# Designing a nanobody against a bacterial NIPSNAP domain-containing protein

The target, a bacterial NIPSNAP domain-containing protein: MLRVIHAYHVKPGIDEEAFVEWLDSQLDEVTRRFGCVGRKTWVFLDGFEGTYDRHKDIRRPRYLNEAFWVGEEAANNFRQWLLSPEGEPLRRRWFDSITDHTVLRYVDYEPARVVTDD

The starting nanobody, numbered sequentially along its chain: QVQLVESGGGLVQAGGSLRLSCTASGRLSDSVVMAWFRQAPGKEREFLATVYWSDGKAYYMDSVKGRFTISRDKGKNTVYLQMDSLKPEDTAVYYCTAAYPDSSSRQYWGQGTQVTVSS

All structures and outcomes here come from computer prediction, with no binding measured in the laboratory.

Trial 1. The starting design received Gln107→Asp in CDR3, where the glutamine had hydrogen-bonded to the backbone of target Met1 and Val70 and rested against Met1. Predicted binding under this change was severely impaired, and it was dropped. No reliable bound arrangement emerged. Aspartate is shorter and cannot donate a hydrogen bond, so it probably could not replace the amide.

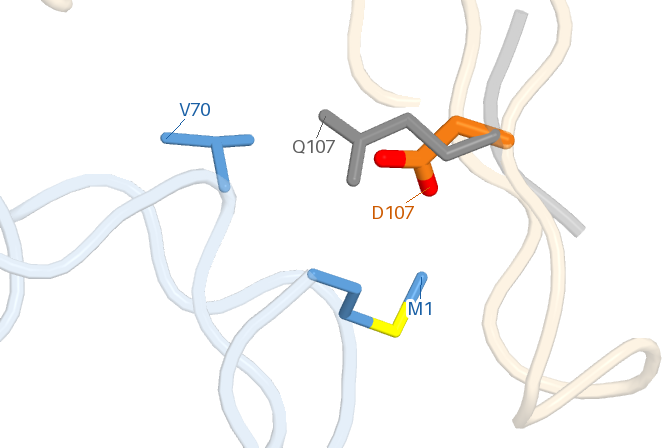
Gln107→Asp near target Met1 and Val70, with the old side chain gray, the new one orange and target residues blue. Throughout, dashed lines are the polar contacts of just the one model drawn; some don't hold up in repeat predictions, and the text doesn't count them.

Trial 2. Pro101→Ala/Ser103→Arg altered two CDR3 residues: the proline had leaned on target Val37, and the serine had made a backbone hydrogen bond to target Arg3. With these changes, the modelled binder appeared to bind about as tightly, and the starting design was retained. Ala101 touched target Val37 and Gly38, Arg103 found no lasting partner, and binder Ser105 lost its hydrogen bond to target Asp108. Gains and losses may have cancelled.

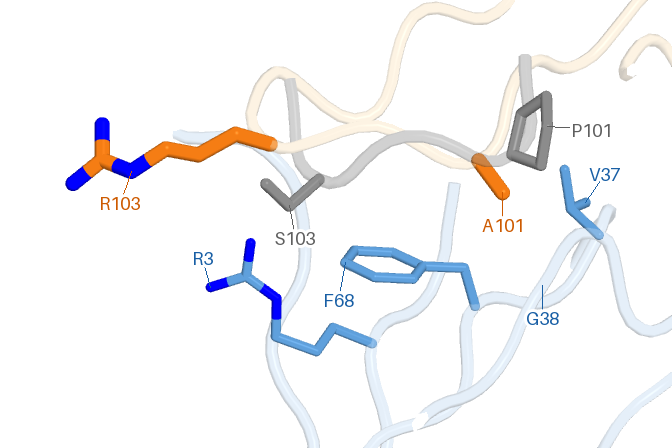
Pro101→Ala/Ser103→Arg with target Arg3, Val37, Gly38 and Phe68.

Trial 3. Thr50→Arg/Ala99→Val replaced a CDR2 residue lying against target Gly35 and a CDR3 residue lying against target Val37. With the starting design as the baseline, the pair sharply lowered predicted affinity and was discarded. The binder could not be placed with confidence. Both replacements add bulk at close contacts, so either might have caused crowding.

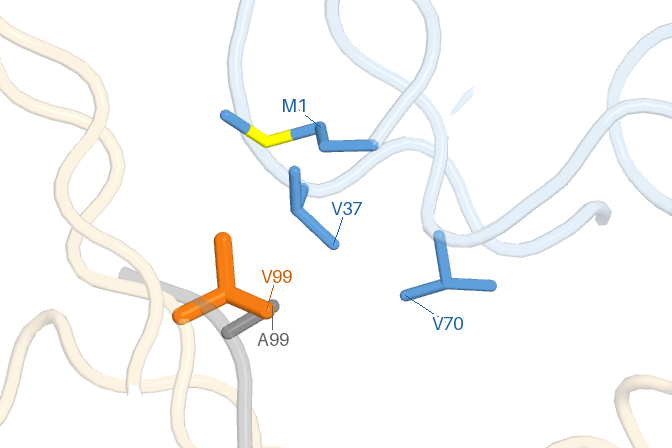
Ala99→Val with target Met1, Val37 and Val70.

Trial 4. Arg106→Trp changed a CDR3 residue that only grazed target Met1. The substitution greatly reduced predicted affinity and was not kept. No dependable complex was obtained, and the arginine's faint contact does not explain so large an effect. A rigid indole may have fitted poorly or disturbed the loop.

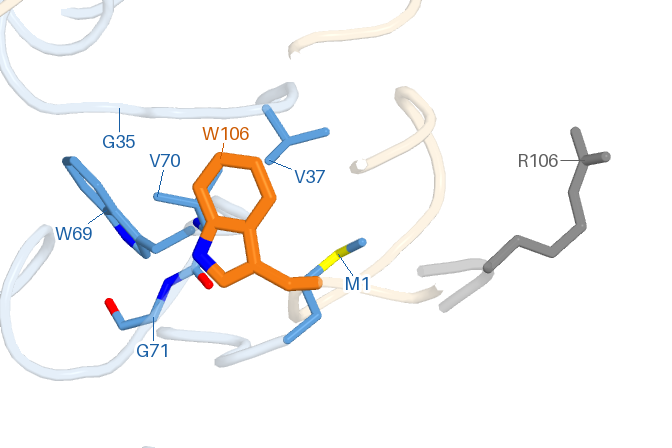
Arg106→Trp, laid onto the earlier design's pose, near target Met1, Val37, Trp69 and Val70.

Trial 5. Ala99→Met/Ser105→Lys replaced the CDR3 alanine touching target Val37 and the serine hydrogen-bonded to target Asp108. Modelling suggested that the pair loosened binding relative to the starting design, which stayed in place. The binding geometry was uncertain. Lysine could in principle pair with Asp108, but either longer side chain may have been hard to accommodate.

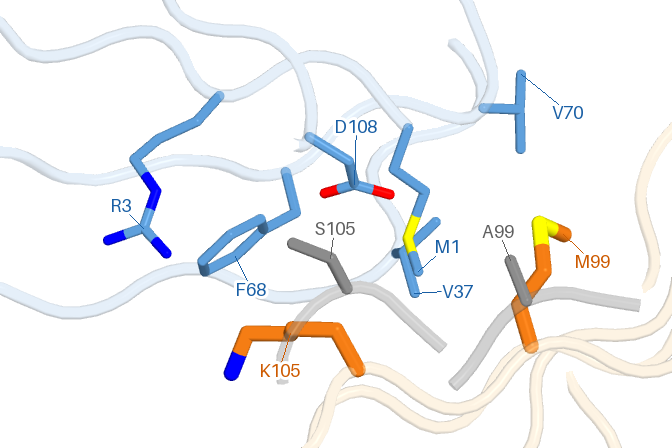
Ala99→Met/Ser105→Lys with target Met1, Arg3, Val37, Val70 and Asp108.

Trial 6. Ser31→Asp/Tyr59→Asn changed a CDR1 serine with no consistent target contact and a CDR2 tyrosine lying against Arg32 and Arg33 of a target helix. Predicted binding was improved, and this became the best design so far. Asp31 brushed target Val37, while Asn59 met target Phe34. Binder Tyr52 added a contact with target Gly35, and binder Met61 moved from target Asn77 to Glu73. This repacking may have helped, but neither change can be credited alone.

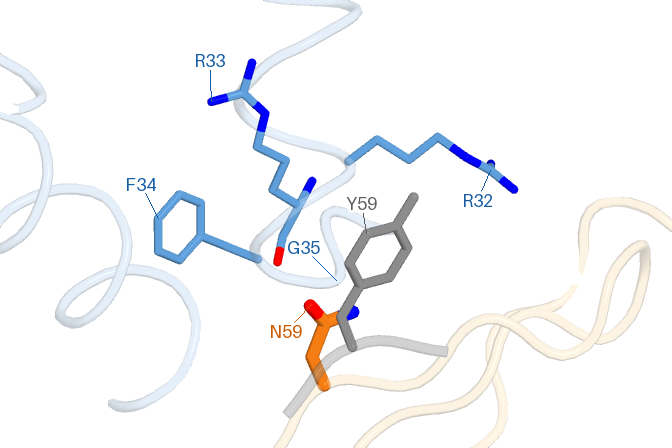
Tyr59→Asn with target Arg32, Arg33, Phe34 and Gly35.

Trial 7. Gln107→Glu altered the glutamine that now touched target Met1 and hydrogen-bonded to its backbone. With this change, the binder was predicted to bind far less tightly, so glutamine stayed. No convincing bound position was found. Glutamate matches glutamine in length, which suggests that the negative charge or the missing donor mattered more than reach.

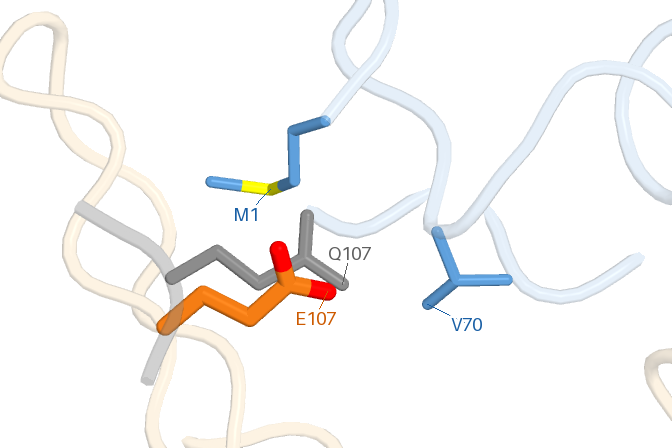
Gln107→Glu near target Met1 and Val70.

Trial 8. Tyr52→Gly/Pro101→Arg replaced the proline on target Val37 and a CDR2 tyrosine that hydrogen-bonded to the backbone of target Arg32 and Cys36 while lying against Arg32 and Gly35. Against the best design so far, the pair lowered predicted affinity steeply and was set aside. The model gave no trustworthy complex. Glycine removes both ring and hydroxyl, a plausible cause, although a bulky Arg101 could also have interfered.

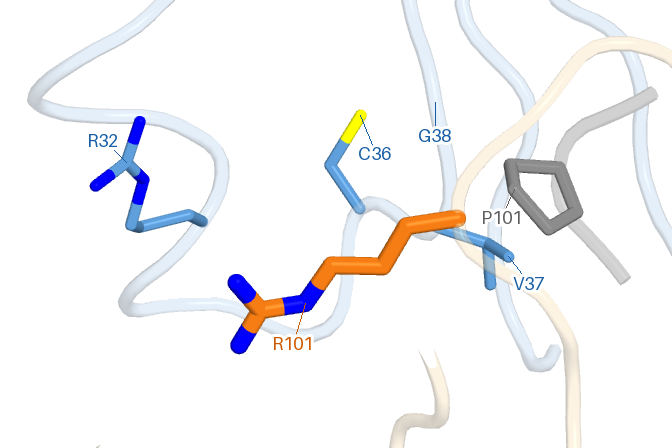
Pro101→Arg with target Arg32, Cys36, Val37 and Gly38.

Trial 9. Ala99→Pro changed only the CDR3 alanine beside target Val37. The substitution strongly reduced predicted affinity and was dropped. The binder's placement was unresolved. Proline restricts the backbone and removes its amide hydrogen, which may have distorted the base of CDR3. Together with the valine and methionine variants, this suggested a tight fit around alanine.

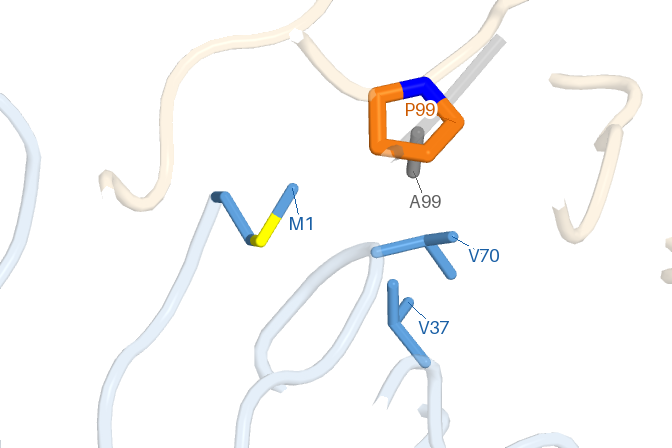
Ala99→Pro, laid onto the earlier design's pose, near target Met1, Val37 and Val70.

Trial 10. Tyr100→Ala/Gln107→Glu replaced a CDR3 tyrosine that skimmed target Met1 and Val37, along with the glutamine bonded to the Met1 backbone. The modelled complex suggested looser binding than for the best design so far, and the pair was not adopted. Ala100 lightly touched Val37, while Glu107 sat near the similarly charged target Asp108. Binder Phe47 lost target Val70 and Glu73, and binder Tyr52 lost its bond to target Arg32. Given trial 7, repulsion at Glu107 was a likely contributor.

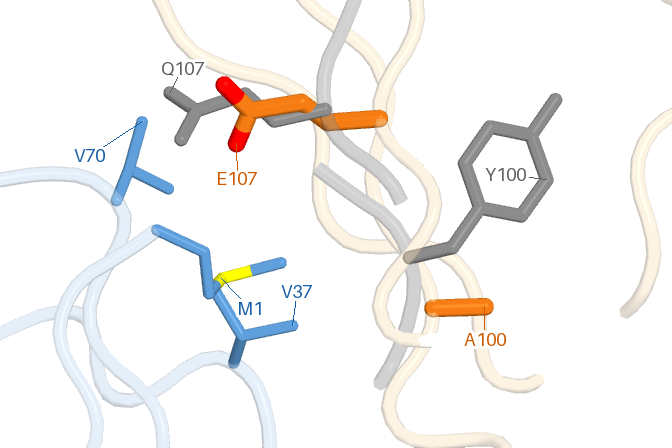
Tyr100→Ala/Gln107→Glu with target Met1, Val37 and Val70.

Trial 11. Asn59→Tyr/Ser103→Gly changed the asparagine touching target Phe34 and the serine whose backbone bonded to target Arg3. Predicted binding was improved, making this the best design so far. Tyr59 again covered target Arg32 and Arg33, and Gly103 kept the backbone bond, which needs no side chain. The binder's framework regrouped around target Glu73: Phe37 and Arg45 gained contacts, including an Arg45 salt bridge, while Met61 lost its contact and Phe47 a backbone bond. The restored ring or a more flexible CDR3 could have been responsible.

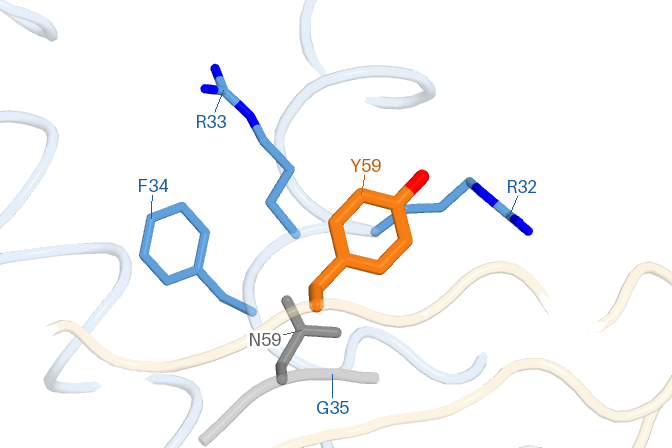
Asn59→Tyr with target Arg32, Arg33, Phe34 and Gly35.

Trial 12. Tyr100→Ala was made alone, at the tyrosine in glancing contact with target Met1 and Val37. With this change, the modelled binder appeared to bind more tightly, and it became the best design so far. Alanine made the same faint contacts, so these do not explain the gain. Perhaps removing the ring let CDR3 settle more easily, a benefit that Glu107 could have masked in trial 10.

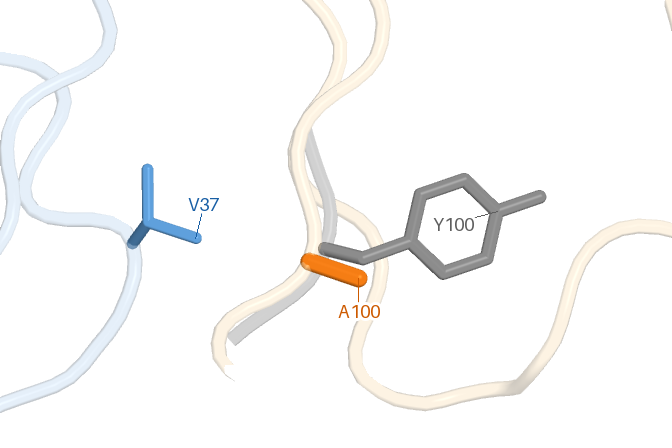
Tyr100→Ala beside target Val37.

Trial 13. Tyr52→Asp/Ala100→Val replaced the tyrosine bonded to the backbone of target Arg32 and Cys36, and the alanine just reaching target Met1 and Val37. Relative to the best design so far, the pair lowered predicted affinity substantially and was discarded. Asp52 formed a salt bridge with Arg32, and Val100 grazed only Met1. Binder Ala35 lost target Val70, and binder Thr50 lost target Gly35. The salt bridge may have been poor compensation for the tyrosine, though valine could have shared the cost.

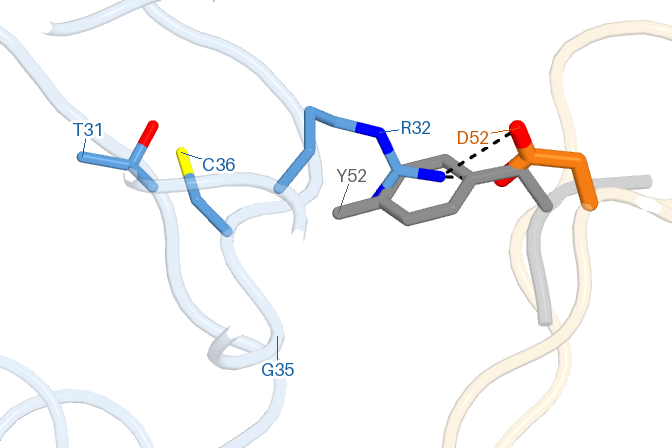
Tyr52→Asp with target Thr31, Arg32, Gly35 and Cys36.

Trial 14. Ala35→Leu enlarged a CDR1 residue resting on target Val70. The substitution greatly reduced predicted affinity, so alanine stayed. Leu35 touched target Gly35 and Val70, and binder Trp109 also reached Val70. However, binder Phe47 lost its contact with Val70, and binder Gln107 lost its bond to that residue's backbone. Leucine probably displaced its neighbors from an already filled space.

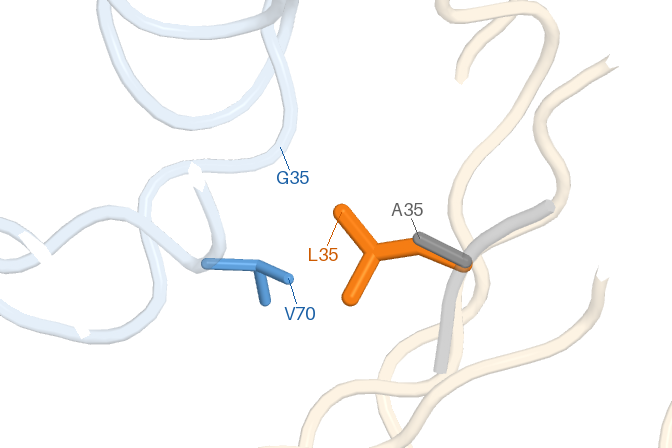
Ala35→Leu with target Gly35 and Val70.

Trial 15. Tyr52→Asn changed only the tyrosine that lay along target Arg32 and bonded to the Arg32 and Cys36 backbone. The modelled complex suggested that this loosened binding, and it was not carried forward. Asn52 held no persistent contact, the binder shifted, and binder Asp55 lost its salt bridge to Arg32. Asparagine can hydrogen-bond, but was probably too short to stand in for tyrosine.

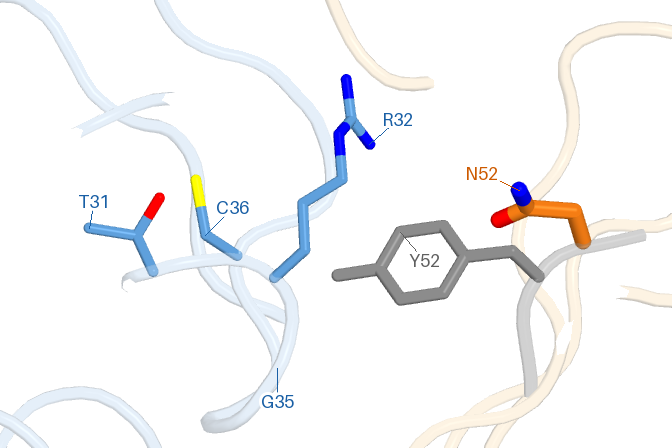
Tyr52→Asn with target Thr31, Arg32, Gly35 and Cys36.

Trial 16. Tyr59→Ser removed the ring covering target Arg32 and Arg33. Predicted binding was heavily impaired, and tyrosine was retained. Ser59 touched Arg33 and hydrogen-bonded to its backbone, but the binder moved: its Ala35 lost target Val70, and its Phe37 and Arg45 no longer packed against target Glu73. Serine may have offered too little surface to hold the orientation, whereas the asparagine of trial 6 had found another contact at target Phe34.

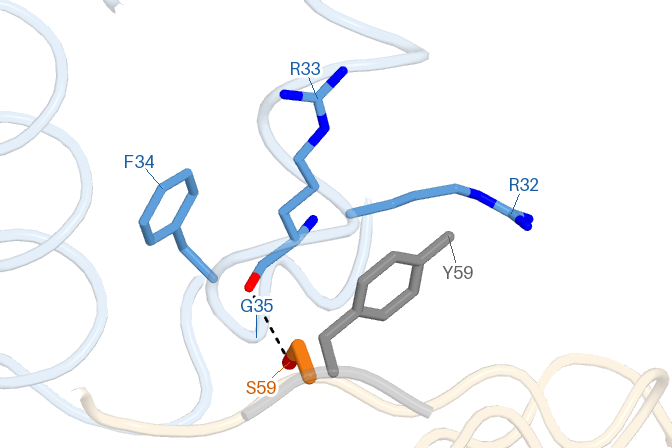
Tyr59→Ser with target Arg32, Arg33, Phe34 and Gly35.

Trial 17. Asp31→Arg/Ala100→Tyr changed an aspartate that by now had no regular target contact and the alanine skimming target Met1 and Val37. With this pair, the binder was predicted to bind much less tightly, and neither change was kept. The contacts at both positions stayed the same and offered no explanation. Reversing trial 12 probably contributed, and the charge reversal at position 31 may have added to the loss.

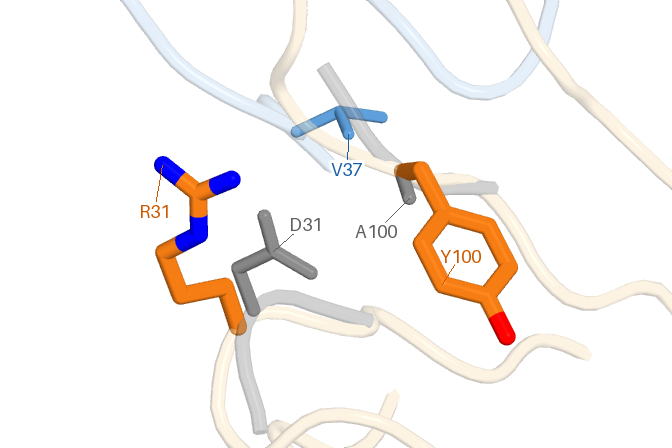
Asp31→Arg/Ala100→Tyr near target Val37.

Trial 18. Tyr52→Asp was made alone, again replacing the tyrosine bonded to the backbone of target Arg32 and Cys36. Compared with the best design so far, it lowered predicted affinity and was dropped. Asp52 formed a salt bridge with Arg32, but the binder shifted and its Asp55 lost the same partner. Binder Thr50 and Pro101 also left target Gly35 and Val37, respectively. One salt bridge had apparently just replaced another, and the milder loss than in trial 13 suggested that Val100 had carried its own cost.

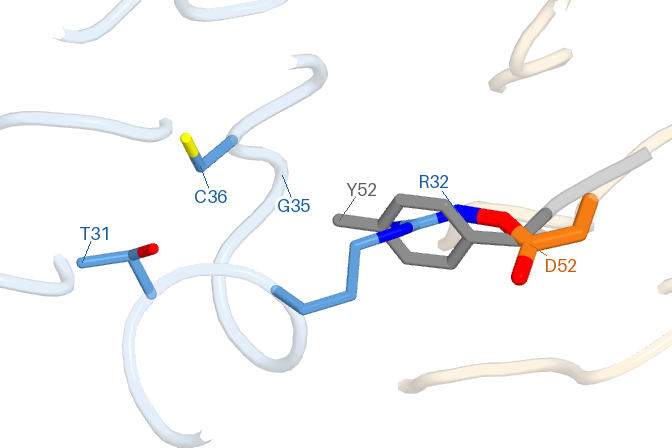
Tyr52→Asp with target Thr31, Arg32, Gly35 and Cys36.

The best design overall came from trial 12 and differed from the start by Ser31→Asp/Tyr100→Ala/Ser103→Gly. Its predicted binding was far better than the starting design's, with moderate confidence in the modelled interface.

The final sequence: QVQLVESGGGLVQAGGSLRLSCTASGRLSDDVVMAWFRQAPGKEREFLATVYWSDGKAYYMDSVKGRFTISRDKGKNTVYLQMDSLKPEDTAVYYCTAAAPDGSSRQYWGQGTQVTVSS

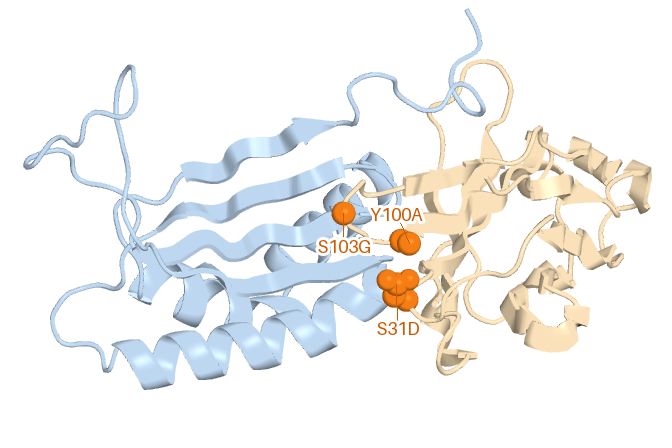
The whole final complex, with the target pale blue, the binder pale orange and the side chains that differ from the start as orange spheres.

Around target Arg32 and Arg33, the predictions favor tyrosine at binder position 52, offering both packing and hydrogen bonds to the target backbone, with binder Asp55 supplying the salt bridge. They also favor tyrosine at 59 over serine, although asparagine was accommodated in an earlier design. At 107 they favor a neutral glutamine that can bond to the backbone of target Met1 and Val70.

Against target Val37 and Val70, the favored binder side chains are small and nonpolar: alanine at 35, 99 and 100, supported by Val33 and Pro101. The binder's framework completes the modelled interface, with Phe37 and Phe47 on target Val70 and Glu73, Arg45 paired with Glu73, Met61 on Phe34 and Asn77, and Trp109 on Ala112 and Val114, though these positions were never varied. Binder Asp31 and Gly103 arrived in paired changes, so their individual value is uncertain.

The predictions argue against an acidic residue at binder position 107, short side chains at 52, proline at 99, tryptophan at 106 and added bulk at 35, 99 or 100. Overall they favor preserving the close fit and the bonds to the target backbone over gaining one new contact at its neighbors' expense.